# Side-chain swaps in a nanobody against fungal FK506-binding protein 1

The surface this nanobody covers on fungal FK506-binding protein 1 is a pocket lined with aromatic and aliphatic side chains, bordered by glycine-rich loops and several charged residues. The binder's CDR3 reaches into the pocket, while CDR1, CDR2 and a little of the framework lie along the rim.

Target sequence: MSEVIEGNVKIDRISPGDGATFPKTGDLVTIHYTGTLENGQKFDSSVDRGSPFQCNIGVGQVIKGWDVGIPKLSVGEKARLTIPGPYAYGPRGFPGLIPPNSTLVFDVELLKVN

Starting nanobody: QVQLQESGGGLVQPGGSLRLSCAASGFTLSVYQMSWVRQAPEKGLEWVSTIRAFDGDTYYKDSVKGRFTVSRDNAKNTLYLQMNSLKPEDAAQYYCARGEYDDANSHAYKYGLRGQGTQVTVSS

Every structure and binding outcome here is a computed prediction, not a measurement. Residues are numbered sequentially along each chain, without an antibody numbering scheme. Each mutant makes one swap in the parent, the best nanobody design so far.

## 1. p.Ala104Glu

Ala104 in CDR3 meets the target only through a hydrogen bond from its backbone to Arg49. Set against the parent, the p.Ala104Glu mutant is predicted to bind better, and it becomes the new parent.

Glu104 keeps that bond and lays its side chain against Arg49, although binder His107 loses a backbone hydrogen bond to target Tyr89. A longer, acidic side chain probably suits the positively charged arginine.

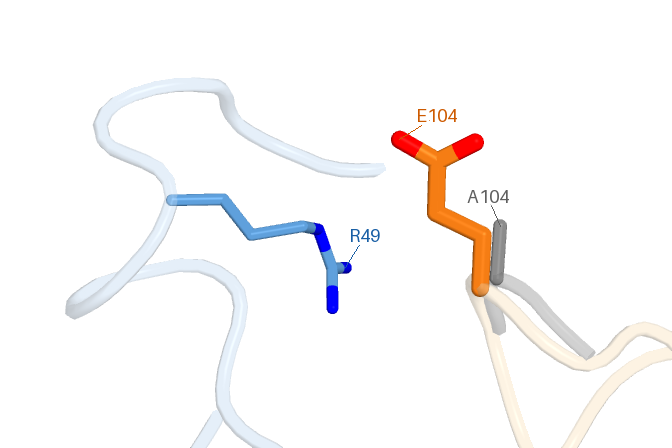
The p.Ala104Glu swap, with the old side chain in gray, the new one in orange and target Arg49 in blue. Here and below, any dashes link polar atoms that lie close in one sampled model; the description keeps to bonds found in a majority of the models.

## 2. p.Arg52Trp

Arg52 in CDR2 hydrogen-bonds to the target's Val62 backbone, rests against its Lys64 and forms a salt bridge with its Asp67. The predicted consequence of p.Arg52Trp is weakened binding, so the parent stays.

The mutant cannot be placed reliably on the target. Tryptophan is rigid and uncharged, and presumably cannot replace arginine's pairing with Asp67.

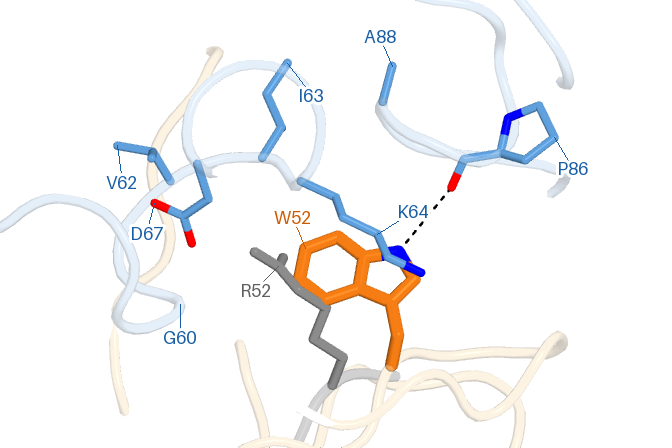
The p.Arg52Trp swap near target Val62, Lys64 and Asp67.

## 3. p.Tyr59Val

Tyr59 in CDR2 lies across the target loop of Gly58, Val59 and Gly60. Modelled binding after p.Tyr59Val is reduced, and the swap is dropped.

No dependable arrangement of the complex emerges. Glycines leave their backbone exposed, and a broad ring likely covers it better than a short, branched side chain.

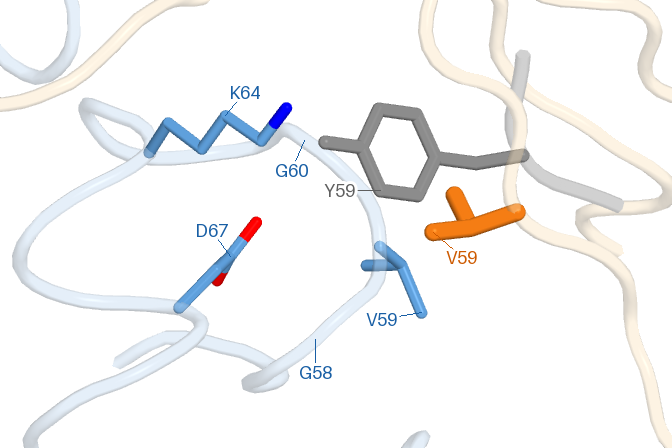
The p.Tyr59Val swap beside target Gly58, Val59 and Gly60.

## 4. p.Asp57Ser

Asp57 in CDR2 forms a salt bridge with target Lys64. With p.Asp57Ser in place, predicted binding stays about level, and the parent keeps its aspartate.

Ser57 hydrogen-bonds to the same lysine. A neutral polar contact may be enough here, perhaps because binder Asp55 also offers Lys64 a negative charge.

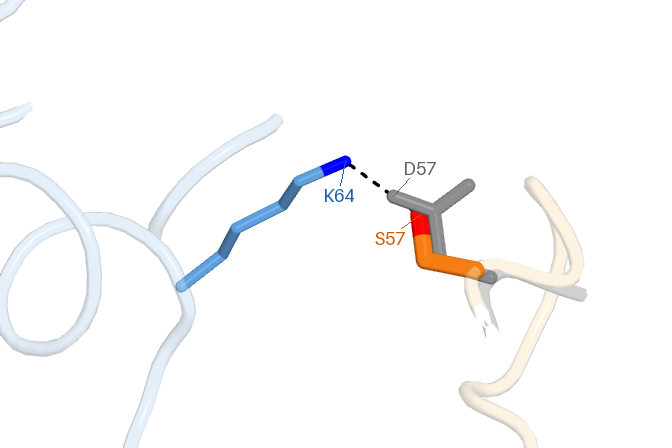
The p.Asp57Ser swap next to target Lys64.

## 5. p.Arg52Ser

This swap shortens Arg52, the CDR2 residue touching target Val62, Lys64 and Asp67. The p.Arg52Ser mutant is predicted to bind far worse than the parent and is set aside.

Its position on the target is too uncertain to read contacts from. Since both a bulky and a small replacement lose ground, the site seems to need arginine's combination of reach and positive charge.

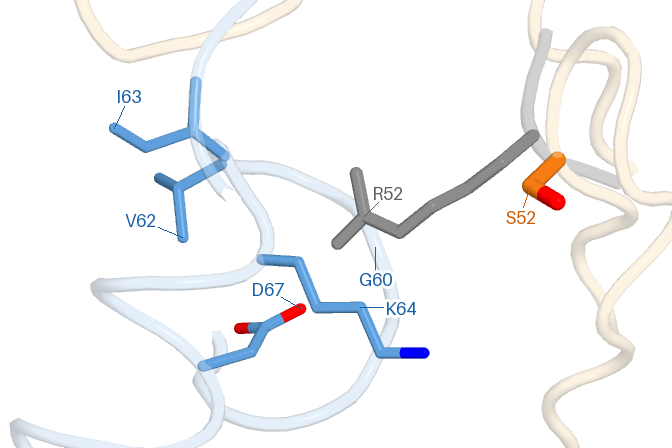
The p.Arg52Ser swap with target Val62, Lys64 and Asp67.

## 6. p.Ala108Ile

Ala108 in CDR3 sits against the ring of target Phe53. The computed consequence of p.Ala108Ile is greatly weakened binding, so alanine remains.

The prediction gives no trustworthy bound structure. Isoleucine is chemically compatible with phenylalanine, so the likelier problem is space: its branched bulk may push CDR3 out of position.

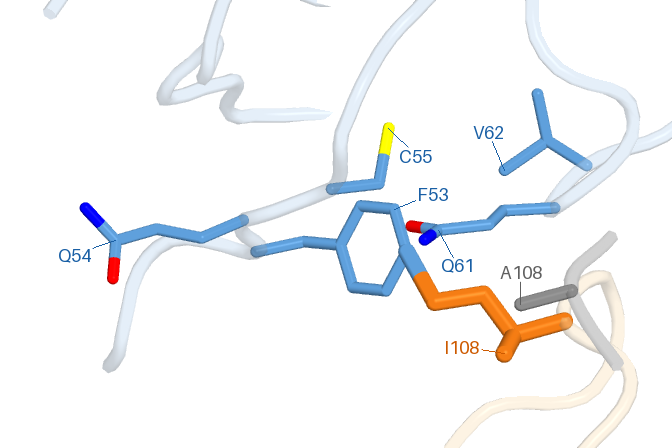
The p.Ala108Ile swap among target Phe53, Gln61 and Val62.

## 7. p.Asn105Gln

In the parent, CDR3 residue Asn105 hydrogen-bonds to target Tyr33 and Arg49 and leans on target Phe53. Expected binding after p.Asn105Gln is sharply reduced, and the parent is unchanged.

The new contacts cannot be assigned with confidence. Glutamine carries the same amide on a longer, more flexible arm, which may leave it poorly placed for those hydrogen bonds.

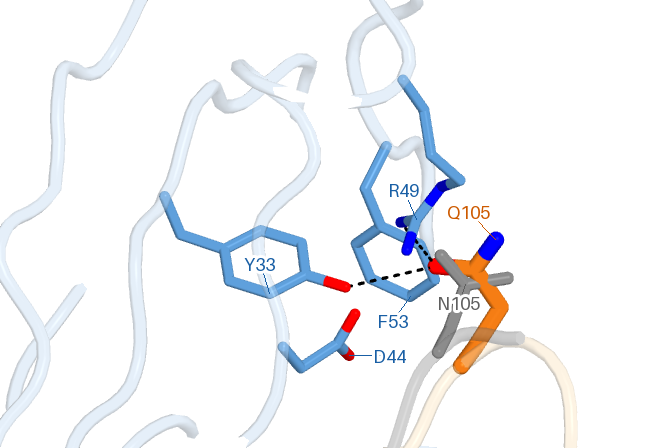
The p.Asn105Gln swap with target Tyr33, Arg49 and Phe53.

## 8. p.Val31Asp

Val31 in CDR1 uses its backbone to hydrogen-bond with target Arg92. With p.Val31Asp in place, predicted binding rises greatly, and this mutant, which also carries Glu104, becomes the parent.

Asp31 makes only the same backbone bond. Elsewhere, binder Tyr101 loses its hydrogen bond to target Arg92 and its contact with target Pro95, and binder Ser106 loses touch with target Phe43. These contacts do not explain the gain. Longer-range attraction between the aspartate and Arg92 is one possibility.

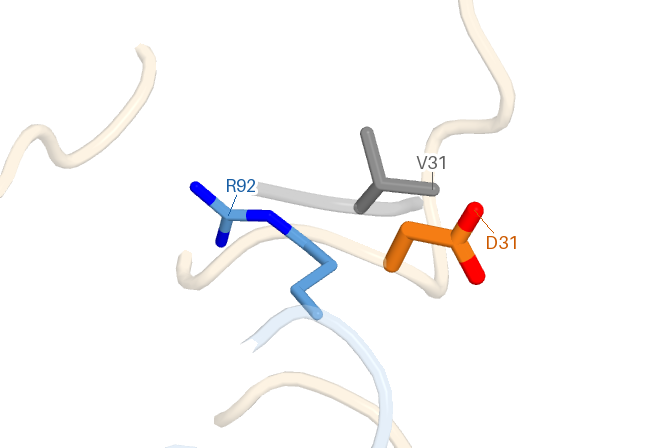
The p.Val31Asp swap beside target Arg92.

## 9. p.Asn105His

Binder Asn105 still links target Tyr33 and Arg49 while touching Phe53. The p.Asn105His mutant is predicted to bind about as well as the parent, which retains asparagine.

His105 reproduces both hydrogen bonds and the contact with Phe53. Histidine can place a nitrogen at much the same distance from the backbone as asparagine does, so polar geometry may be what separates it from glutamine.

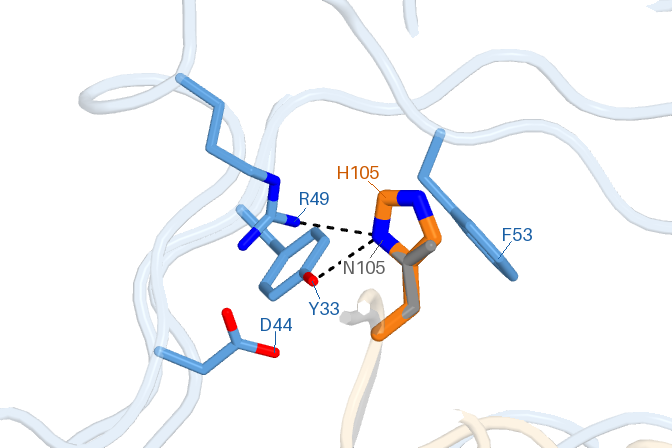
The p.Asn105His swap with target Tyr33, Arg49 and Phe53.

## 10. p.Tyr101Asp

Tyr101 in CDR3 nestles against target Tyr89 and Phe94. The modelled consequence of p.Tyr101Asp is much weaker binding, and the swap is not kept.

The mutant has no well-defined placement on the target. Aspartate probably gives up the aromatic packing and brings a charge to a surface poorly suited to it.

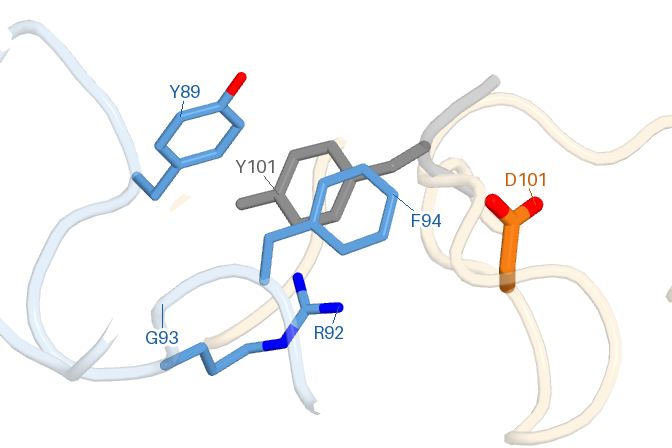
The p.Tyr101Asp mutant laid onto the parent's pose, with target Tyr89, Arg92, Gly93 and Phe94.

## 11. p.Tyr59Val

The parent now carries Asp31, and its Tyr59 still spans target Gly58, Val59 and Gly60. Predicted binding after p.Tyr59Val is reduced in this background too, so tyrosine stays.

This time the contacts can be read. The new valine touches only target Val59, while binder Asp57 gains packing against target Lys64. Losing both glycine contacts supports the idea that the ring's breadth matters.

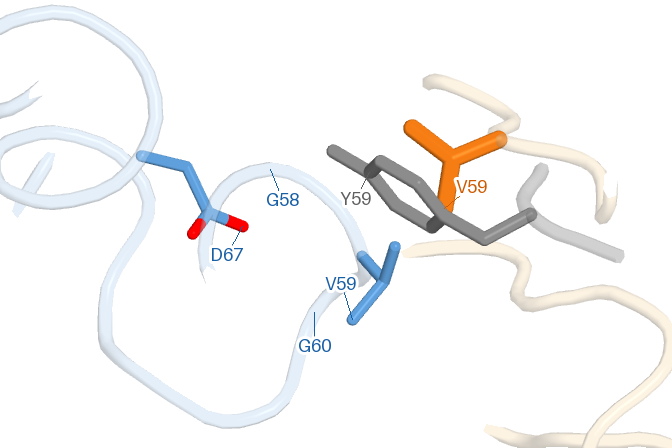
The p.Tyr59Val swap at target Gly58, Val59 and Gly60.

## 12. p.Glu104Tyr

In the current parent, Glu104 engages target Arg49 through a backbone hydrogen bond, side-chain packing and a salt bridge. With p.Glu104Tyr in place, computed binding falls, and glutamate is retained.

Tyr104 keeps only the backbone bond, while binder Ser106 gains packing against target Asp44. Both alanine and tyrosine rank below glutamate, which suggests that negative charge counts for more than size here.

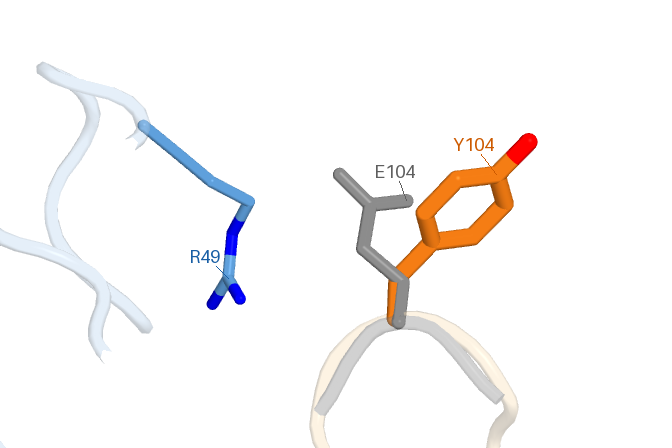
The p.Glu104Tyr swap next to target Arg49.

## 13. p.Asp57Glu

This swap lengthens Asp57, a CDR2 salt-bridge partner of target Lys64. The p.Asp57Glu mutant is predicted to bind worse than the parent and is not carried forward.

Glu57 keeps the salt bridge, and binder Tyr101, Ser106 and Tyr109 gain contacts with target Arg92, Asp44 and Ile63, respectively. The contacts therefore do not account for the decline. As serine is tolerated, length may be the issue, possibly because it brings the charge nearer target Glu6.

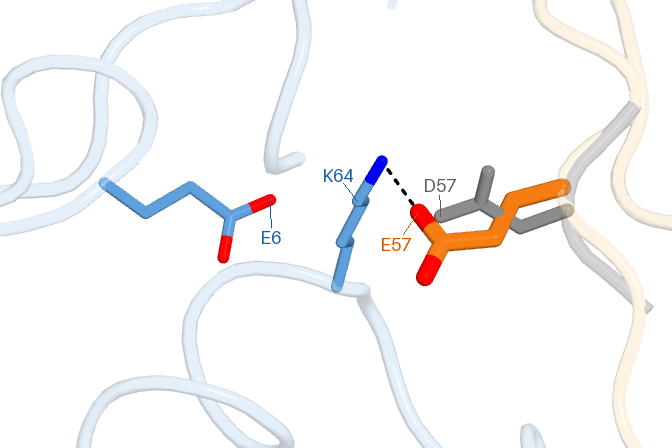
The p.Asp57Glu swap with target Glu6 and Lys64.

## 14. p.His107Val

His107 in CDR3 occupies the target's pocket among Tyr33, Phe53, Val62, Ile63, Trp66 and Phe106. Its backbone hydrogen-bonds to the backbone of Ile63 and to target Tyr89. The predicted consequence of p.His107Val is greatly strengthened binding, and the mutant becomes the parent.

Val107 keeps both hydrogen bonds and all the packing except that with Val62. Binder Ser106 gains packing on target Asp44, while binder Glu104 loses its salt bridge and binder Asn105 its bond to Tyr33. The likely benefit is that a compact, nonpolar side chain is easier to bury in this greasy cavity than a polar imidazole.

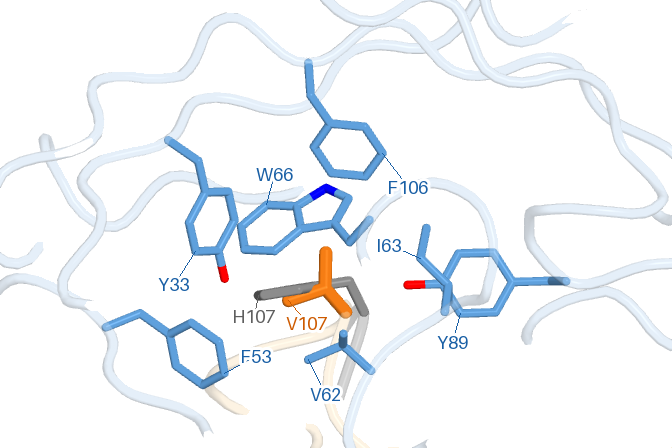
The p.His107Val swap among target Tyr33, Phe53, Ile63, Trp66 and Phe106.

## 15. p.Val107Trp

Binder Val107 touches target Tyr33, Phe53, Ile63, Trp66 and Phe106. Modelled binding after p.Val107Trp is severely reduced, so valine stays.

No reliable complex is obtained. The indole is largely hydrophobic but probably too big to enter the pocket while the backbone keeps its hydrogen bonds.

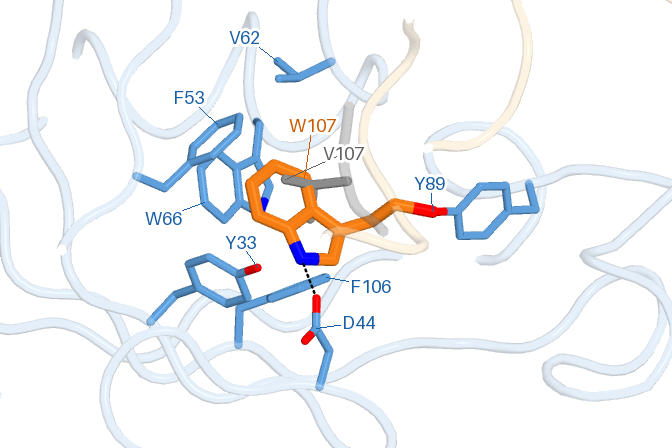
The p.Val107Trp swap with target Tyr33, Phe53, Trp66 and Phe106.

## 16. p.Val107Phe

Here a single aromatic ring replaces binder Val107, which packs into the pocket lining and bonds through its backbone to target Ile63 and Tyr89. With p.Val107Phe in place, predicted binding falls steeply, and the parent stands.

Phe107 keeps valine's contacts and adds target Val62. Binder Asn105 regains its bond to target Tyr33, but binder Tyr101 and Ser106 lose packing on target Arg92 and Asp44, respectively. The contacts alone do not explain so large a drop. With histidine, tryptophan and phenylalanine all well below valine, a ring may crowd the pocket.

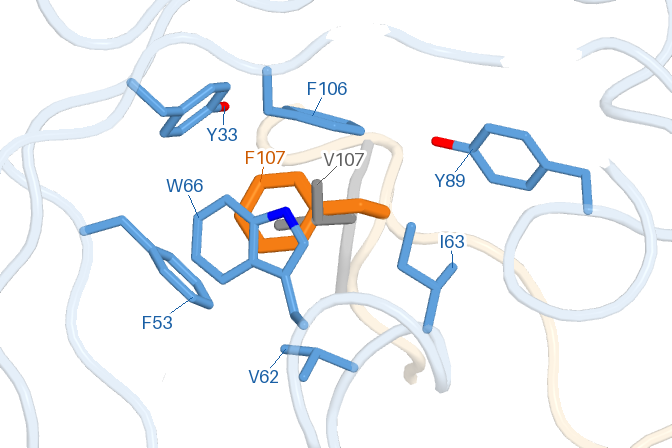
The p.Val107Phe swap among target Tyr33, Phe53, Val62, Trp66 and Phe106.

## The best design and what the target wants

The top-ranked design is mutant 14, which combines p.Val31Asp, p.Ala104Glu and p.His107Val. It is predicted to bind far better than the start, and its interface is modelled with confidence.

Final nanobody: QVQLQESGGGLVQPGGSLRLSCAASGFTLSDYQMSWVRQAPEKGLEWVSTIRAFDGDTYYKDSVKGRFTVSRDNAKNTLYLQMNSLKPEDAAQYYCARGEYDDENSVAYKYGLRGQGTQVTVSS

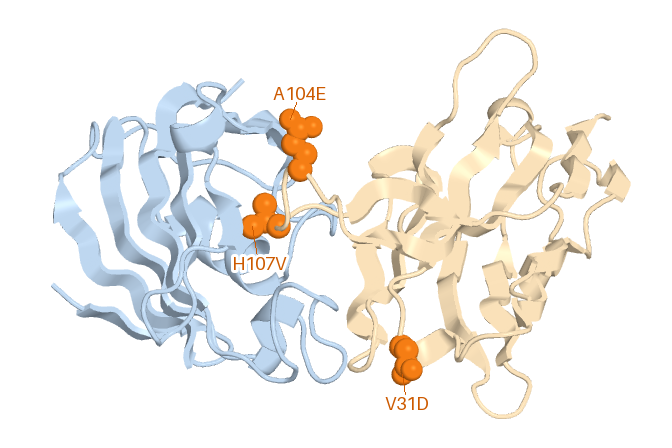
The whole final complex, with the target in pale blue, the binder in pale orange and the side chains that differ from the start as orange spheres.

In the pocket, the predictions favor a compact, nonpolar valine at binder position 107, with its backbone bonded to target Ile63 and Tyr89. Nearby in CDR3, they favor a small residue at 108, asparagine or histidine at 105, and an aromatic tyrosine at 101 against target Tyr89 and Phe94.

On the rim, they favor acidic residues at binder positions 31 and 104, near target Arg92 and Arg49, although the final model shows only backbone hydrogen bonds at both. CDR2 does best with arginine at 52 facing target Asp67, a broad tyrosine at 59 over the glycine-rich loop, and a short polar residue, aspartate or serine, at 57.

The changes to avoid in the binder, on these predictions, are rings at 107, branched bulk at 108, an extra methylene at 105 or 57, tyrosine at 104, and the loss of Arg52 or of the rings at 59 and 101.